Side-chain swaps in a minibinder against a Gemmatimonadota UBX domain-containing protein

The target was a UBX domain-containing protein from Gemmatimonadota.

Target sequence: MATQEPSILKKLLFRYDGAADSEKVKFTSAGGQDWQASLCLHSGTNPQSPRLLVMFRNRTRPKDPQRYTLVPPGYSKVPSEAAKQLSEDDLQKLLASSVEV

Starting binder sequence: SEVRRLIEELRRIARELEEIEETGRVDYRQLRRLHRRAMNVARRLREEGMNSLDIRAQMALIIIAIPALEKGEFRPRDLIADLEAFIRDLSRLV

Here is the predicted structure of the unmutated complex.
Amino acid sequence: MATQEPSILKKLLFRYDGAADSEKVKFTSAGGQDWQASLCLHSGTNPQSPRLLVMFRNRTRPKDPQRYTLVPPGYSKVPSEAAKQLSEDDLQKLLASSVEV
Amino acid sequence: SEVRRLIEELRRIARELEEIEETGRVDYRQLRRLHRRAMNVARRLREEGMNSLDIRAQMALIIIAIPALEKGEFRPRDLIADLEAFIRDLSRLV
């Protein structure tokens, strides 16, 4: 298949799966399951107010669907710095409001 | 085809978002309806076998961004651009 120019979103999310620009944080959900949050800056969004995209993977149940959300405003836009700013409680709340796709 | 109908639905969502961008008005009830319609598109795409990681991630962003418009955490212009790119990608698959 000849490559077409992928969308900005596709490029961002493809790099998100394994790119060096992402930051991964392990945490335990309120229900006691092990999760991983992968943080990546969404470069196709408003450059004056960029947002981090979060992908959640359930490590206890790895066949469960992945879940997605955005880090609220007020956190660093650098994934490694945002990871330090997000407590386990913050991640639990983001997971609870995330969407399955 | 069902996928073609879903692409048309995404185009309709994009046009409603364009109206929001043009007027600068955010109607909570309209955003709730757009959000539910986007979730329905994601579900129906999955049912049609259009469930690659890229497709799921792009739909997830759209679904997350619609309610974020109400708080100004996402701009309609940026969401429209992402949605139009996604529509082009889907259209190449059918």

All structures and binding outcomes reported here were predicted by computation, and none was measured.

1. The first candidate applied p.Arg56Phe to helix 3 of the starting binder, the initial incumbent. That binder could not be placed reliably on the target, so none of its residues had assignable contacts. The swap shifted predicted binding unfavorably and was dropped. The candidate's placement was also uncertain, leaving the cost of trading a positive charge for an aromatic ring unexplained.

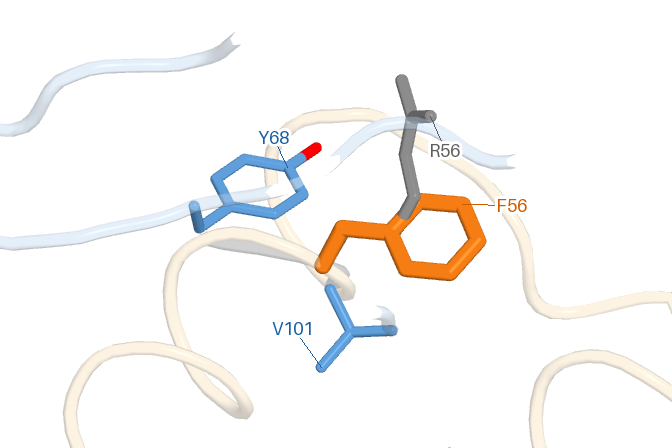
The p.Arg56Phe site, with the old binder overlaid on the new pose, the old side chain gray, the new one orange, and target Tyr68 and Val101 blue. Here and below, any dashes link polar atoms that lie close in one sampled model; a bond that most other predictions lack is treated as absent in the text.

2. The swap p.Ala81Ser added a hydroxyl to a small helix 4 residue with no known partner. Predicted affinity roughly matched that of the incumbent, which was retained. No dependable binding mode emerged, suggesting that this hydroxyl alone could not anchor the binder.

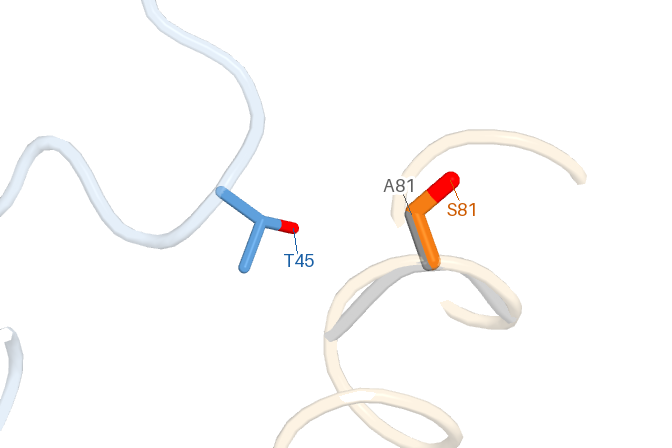
The p.Ala81Ser site and target Thr45, with the old binder overlaid on the new pose.

3. Also in helix 4, p.Ala85Ile replaced an alanine of undetermined contacts with a branched hydrophobic residue. The variant was expected to bind about on par with the incumbent and was not adopted. The added bulk produced no trustworthy interface.

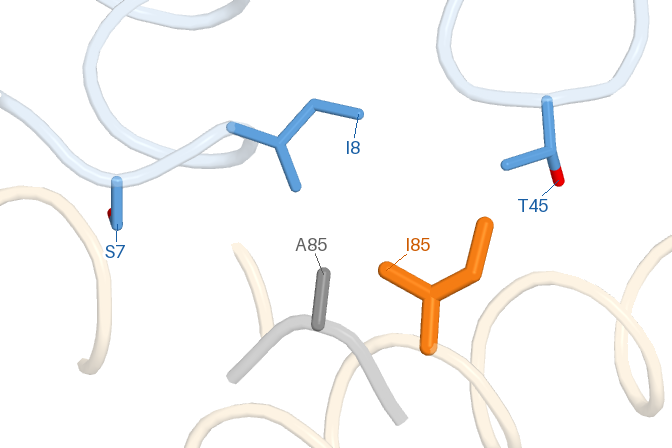
The p.Ala85Ile site with target Ser7, Ile8 and Thr45.

4. The candidate p.Gln58Trp + p.Arg92Ser put a large ring in helix 3 and removed a charge from helix 4, at sites without established contacts. The pair compromised predicted affinity and was discarded. The complex remained unresolved, and neither swap could be blamed individually.

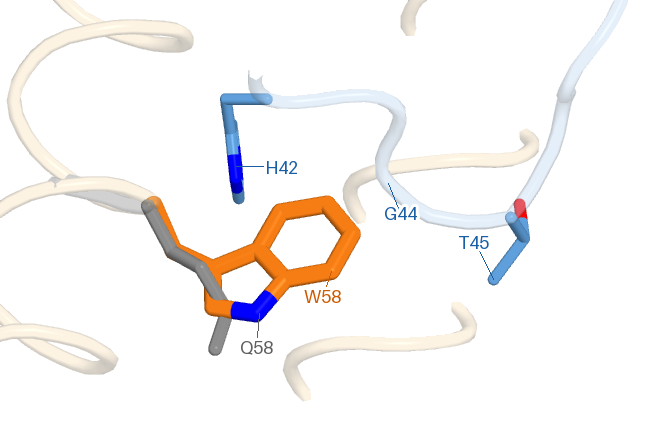
The p.Gln58Trp site and target His42, Gly44 and Thr45, with the old binder overlaid on the new pose.

5. In p.Arg56Phe + p.Ala57Trp + p.Ala85Trp + p.Arg92Asp, three aromatics and an acid replaced residues of unknown role in helices 3 and 4. Placed in the incumbent, they moved computed binding in an unfavorable direction and were rejected. No credible contacts accounted for this, although p.Arg56Phe had already fared poorly alone.

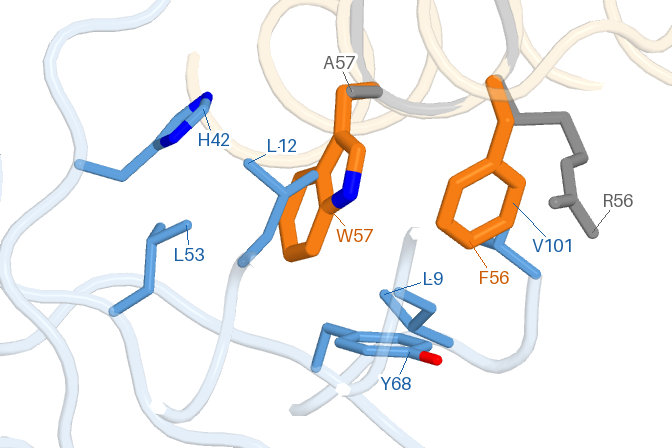
The p.Ala57Trp and p.Arg56Phe sites and target Leu9, Leu12, His42, Leu53, Tyr68 and Val101, with the old binder overlaid on the new pose.

6. The swap p.Ile64Tyr exchanged an aliphatic helix 3 residue, whose partners were undefined, for a larger, hydroxyl-bearing ring. Modelled affinity decreased relative to the incumbent, so isoleucine stayed. The candidate's position on the target was too uncertain to reveal a cause.

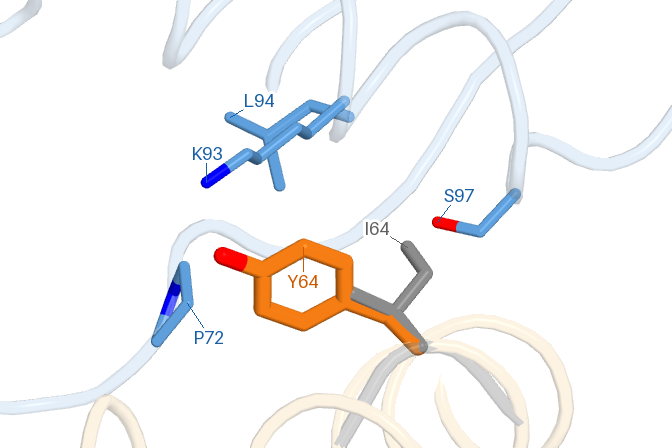
The p.Ile64Tyr site and target Pro72, Lys93, Leu94 and Ser97, with the old binder overlaid on the new pose.

7. The candidate p.Asp78Glu + p.Ala85Lys lengthened an acid and added a positive charge in helix 4, where no contacts had been established. It was predicted to bind more weakly than the incumbent and was set aside. No reliable interface was available to explain the loss.

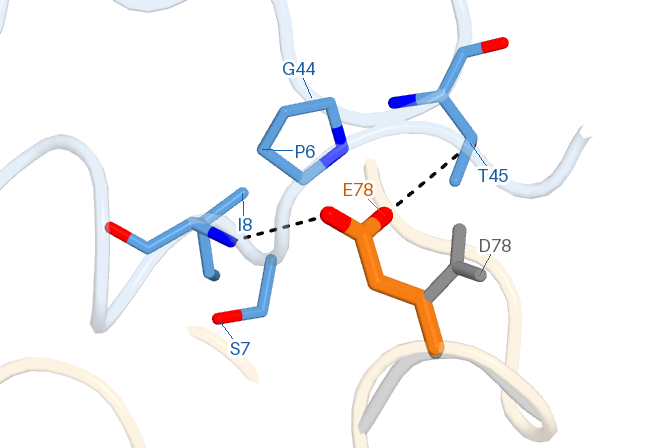
The p.Asp78Glu site and target Pro6, Ser7, Ile8, Gly44 and Thr45, with the old binder overlaid on the new pose.

8. The swap p.Asp78His replaced the same helix 4 acid, still without assigned partners, with an imidazole. It left predicted affinity essentially unchanged, and the incumbent stood. Because neither design docked convincingly, the tie said little about the aspartate's value in a formed interface.

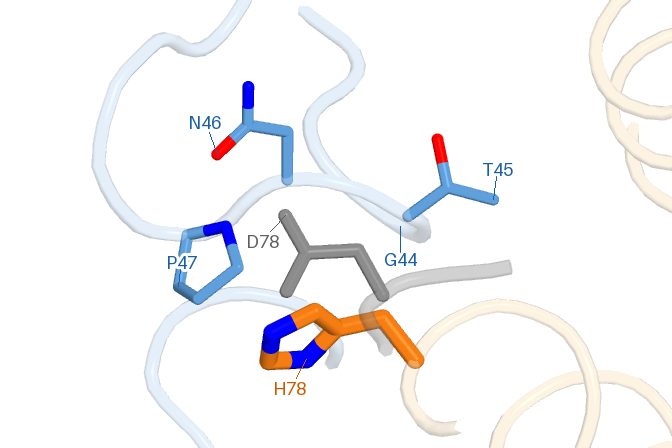
The p.Asp78His site with target Gly44, Thr45, Asn46 and Pro47.

9. The candidate p.Leu61Phe + p.Glu73Ser + p.Arg75Phe + p.Asp82His enlarged a helix 3 hydrophobe and replaced charged residues in the following loop and helix 4, all with unknown contacts. Together the swaps left computed binding about where it was, and they were not kept. Placement stayed ambiguous, and opposing effects could not be excluded.

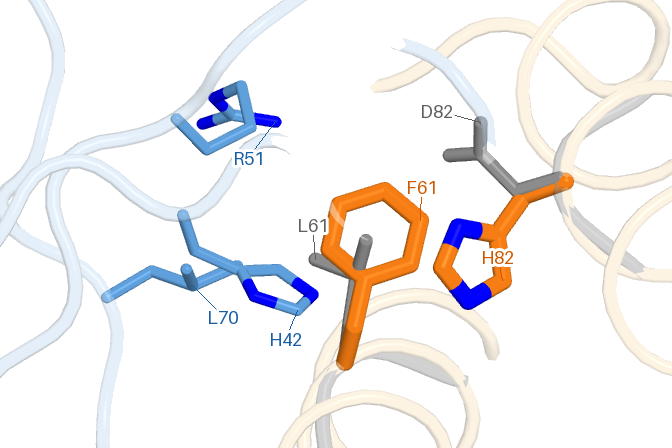
The p.Leu61Phe and p.Asp82His sites and target His42, Arg51 and Leu70, with the old binder overlaid on the new pose.

10. In p.Leu53Ile + p.Arg56Asn + p.Gln58Phe + p.Arg75Lys, binder helix 3 lost a charge and gained a ring, alongside conservative swaps in that helix and the next loop. The old residues had no defined partners. Predicted affinity fell relative to the incumbent, which remained in place. The uncertain complex offered no structural explanation.

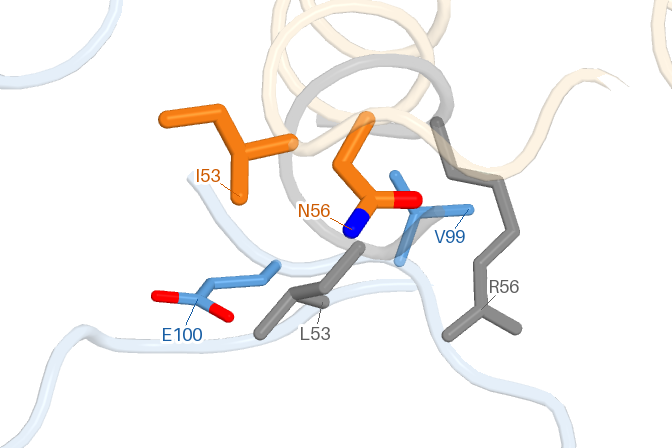
The p.Arg56Asn and p.Leu53Ile sites and target Val99 and Glu100, with the old binder overlaid on the new pose.

11. The candidate p.Asn40Arg + p.Ala57Lys + p.Gln58Arg + p.Ala81Ser added basic residues to helices 2 and 3 and a hydroxyl to helix 4, again at sites without assigned contacts. It was expected to bind more strongly than the incumbent and replaced it, carrying all four swaps forward. In the now interpretable complex, binder Lys57 lay against target Leu53 and binder Ser81 grazed target Thr45, while neither new arginine made a consistent contact. Lysine's long aliphatic stem may have reached a nonpolar surface that alanine could not. No single swap could be credited, however, and p.Ala81Ser alone had been neutral.

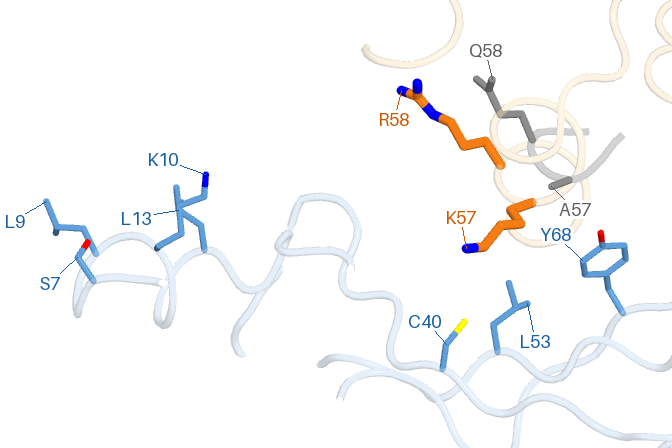
The p.Ala57Lys and p.Gln58Arg sites with target Ser7, Leu9, Lys10, Leu13, Cys40, Leu53 and Tyr68.

12. The candidate p.Ala42Lys + p.Ala85Glu changed a helix 2 alanine that brushed target Val101 and a helix 4 alanine with no persistent contact. The pair boosted predicted affinity, and this candidate became the incumbent. Binder Lys42 hydrogen-bonded to the backbone of target Glu100 and rested against target Val101, whereas binder Glu85 had no stable partner. The pose also shifted: binder Leu61 left target Leu70 for target Leu53 and Tyr68, and binder Lys57 lost target Leu53. The reach of Lys42 and the repacking plausibly contributed, although the two swaps were not tested apart.

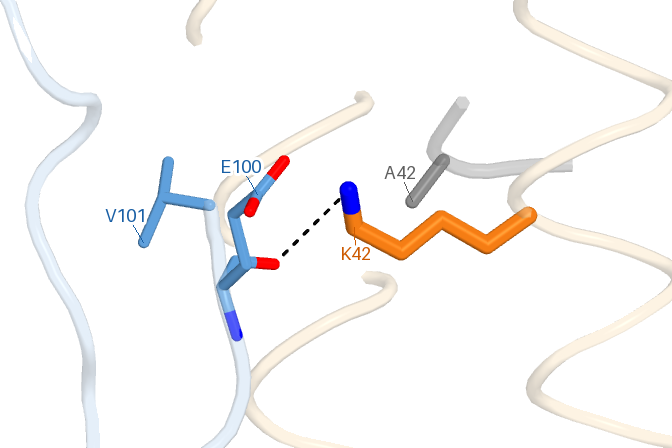
The p.Ala42Lys site with target Glu100 and Val101.

13. The swap p.Lys42Asn shortened and neutralized the helix 2 residue that engaged target Val101 and the backbone of target Glu100. Introduced into the incumbent, it shifted predicted binding very unfavorably and was rejected. The binder no longer held a reliable position. Asparagine can donate hydrogen bonds but, like alanine, lacks lysine's length and charge, so one or both probably mattered at this end of the target chain.

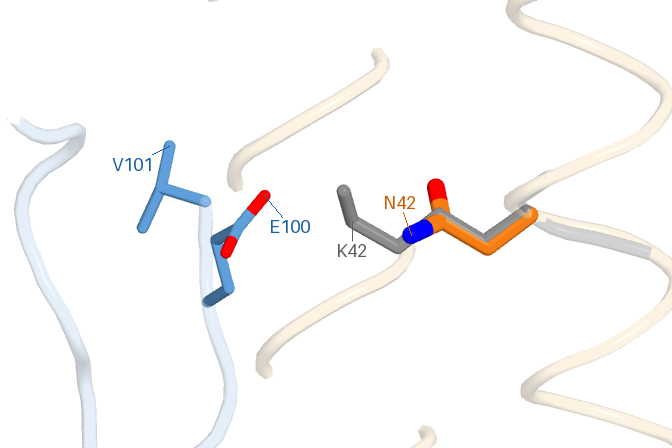
The p.Lys42Asn site and target Glu100 and Val101, with the variant overlaid on the earlier design's pose.

14. The swap p.Lys71Asn shortened and neutralized a helix 3 residue that made no sustained contact with the target. Predicted affinity increased greatly relative to the incumbent, and the swap was carried forward. Binder Asn71 settled against target Pro73 as the pose shifted. Elsewhere, binder Met39 gained contact with target Val99, and binder Asp78 met target Asn46 and hydrogen-bonded to it. The compact amide may have fitted the target loop better than lysine did, letting helices 2 and 4 seat more closely.

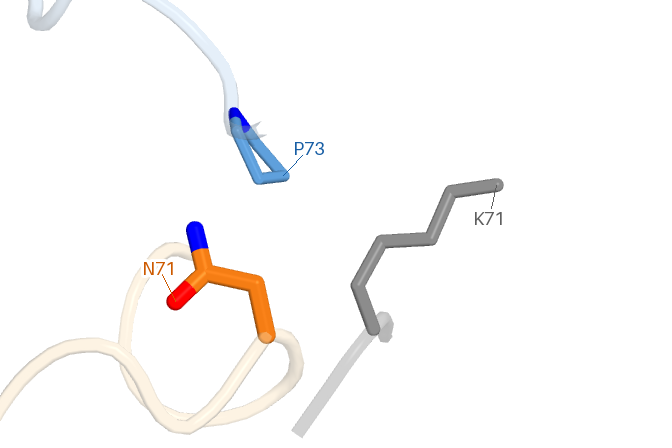
The p.Lys71Asn site with target Pro73.

15. The candidate p.His35Met + p.Ile64Met + p.Asp78Asn + p.Asp82Ile altered three binder helices. In helix 2, His35 had lightly touched target Val99, and in helix 3, Ile64 had nestled against target Tyr68, Thr69, Leu70 and Val99. In helix 4, Asp78 had hydrogen-bonded to target Asn46 and Ser49, while Asp82 had hydrogen-bonded to the backbone and side chain of target Thr45 and formed a salt bridge with target Arg51. The swaps severely compromised modelled affinity and were discarded. No dependable complex remained. Isoleucine's side chain could not reproduce the polar bonds of Asp82, and neutralizing Asp78 or replacing branched Ile64 with flexible methionine may have added to the loss, but the contributions could not be separated.

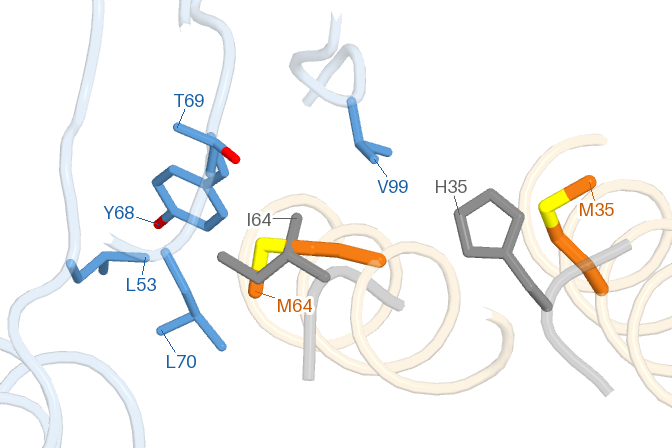
The p.Ile64Met and p.His35Met sites with target Leu53, Tyr68, Thr69, Leu70 and Val99.

16. The swap p.Asp54Phe put an aromatic ring in place of a helix 3 acid that had no regular target partner. The variant was predicted to bind far more weakly than the incumbent and was not kept. Binder Phe54 lay against target Leu9, Leu12 and Leu13, while binder Met39 lost target Val99. Accommodating the ring at this leucine patch may have disturbed the fit elsewhere, though the contacts did not fully explain so large a loss.

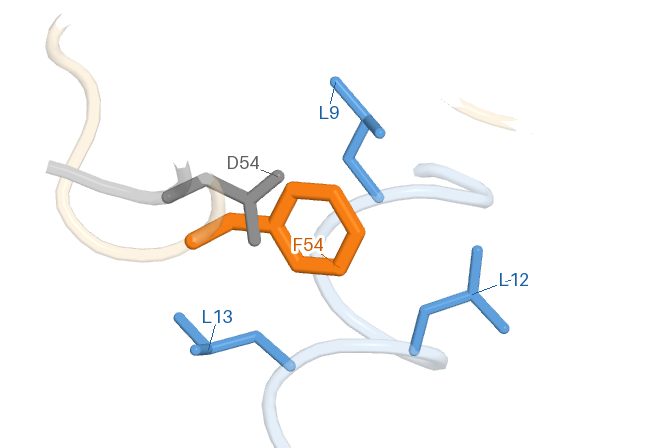
The p.Asp54Phe site with target Leu9, Leu12 and Leu13.

The best design overall was candidate 14, which carried p.Asn40Arg + p.Ala42Lys + p.Ala57Lys + p.Gln58Arg + p.Lys71Asn + p.Ala81Ser + p.Ala85Glu. It had a confidently modelled interface and was predicted to bind far better than the starting binder.

Final binder sequence: SEVRRLIEELRRIARELEEIEETGRVDYRQLRRLHRRAMRVKRRLREEGMNSLDIRKRMALIIIAIPALENGEFRPRDLISDLEEFIRDLSRLV

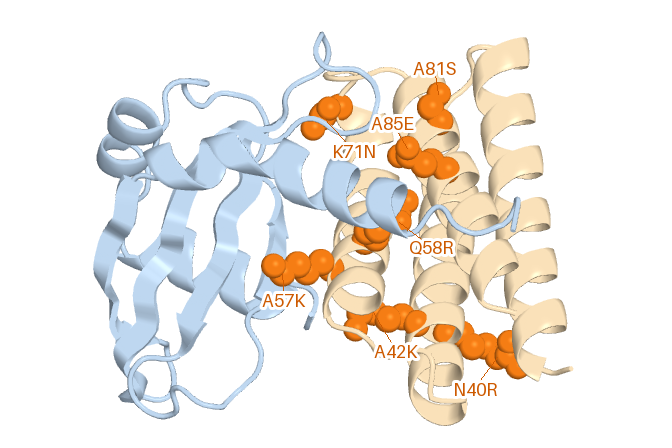
The whole final complex, with the target pale blue, the binder pale orange and the side chains that differ from the start shown as orange spheres.

The predictions favored a largely aliphatic helix 3 face against the target's strands and C-terminal segment. Binder Leu61 contacted target Tyr16, His42, Leu53 and Tyr68, and binder Ile64 covered target Tyr68, Thr69, Leu70 and Val99. Around them, binder Lys57 met target Tyr68, binder Met39 and Ile63 met target Val99, and binder Arg56 and Ala60 met target Val101. The clearest single-swap evidence supported a long, basic lysine at binder position 42, reaching target Glu100 and Val101, and a compact, neutral asparagine at position 71, beside target Pro73.

The favored model also presented acids to the target's polar and basic residues, although their individual worth was not established. Binder Asp78 and Asp82 hydrogen-bonded to the target loop bearing Thr45, Asn46 and Ser49. Binder Glu73, Asp82 and Glu85 formed salt bridges with target Lys77, Arg51 and Arg15, respectively, and binder Phe74 lay against target Arg51.

The predictions argued against shortening binder Lys42, against replacing His35, Ile64, Asp78 and Asp82 together, and against phenylalanine at position 54, despite the hydrophobic contacts it added. Aromatics at binder positions 56 and 64 were also disfavored, though these were tested only before a reliable pose had emerged.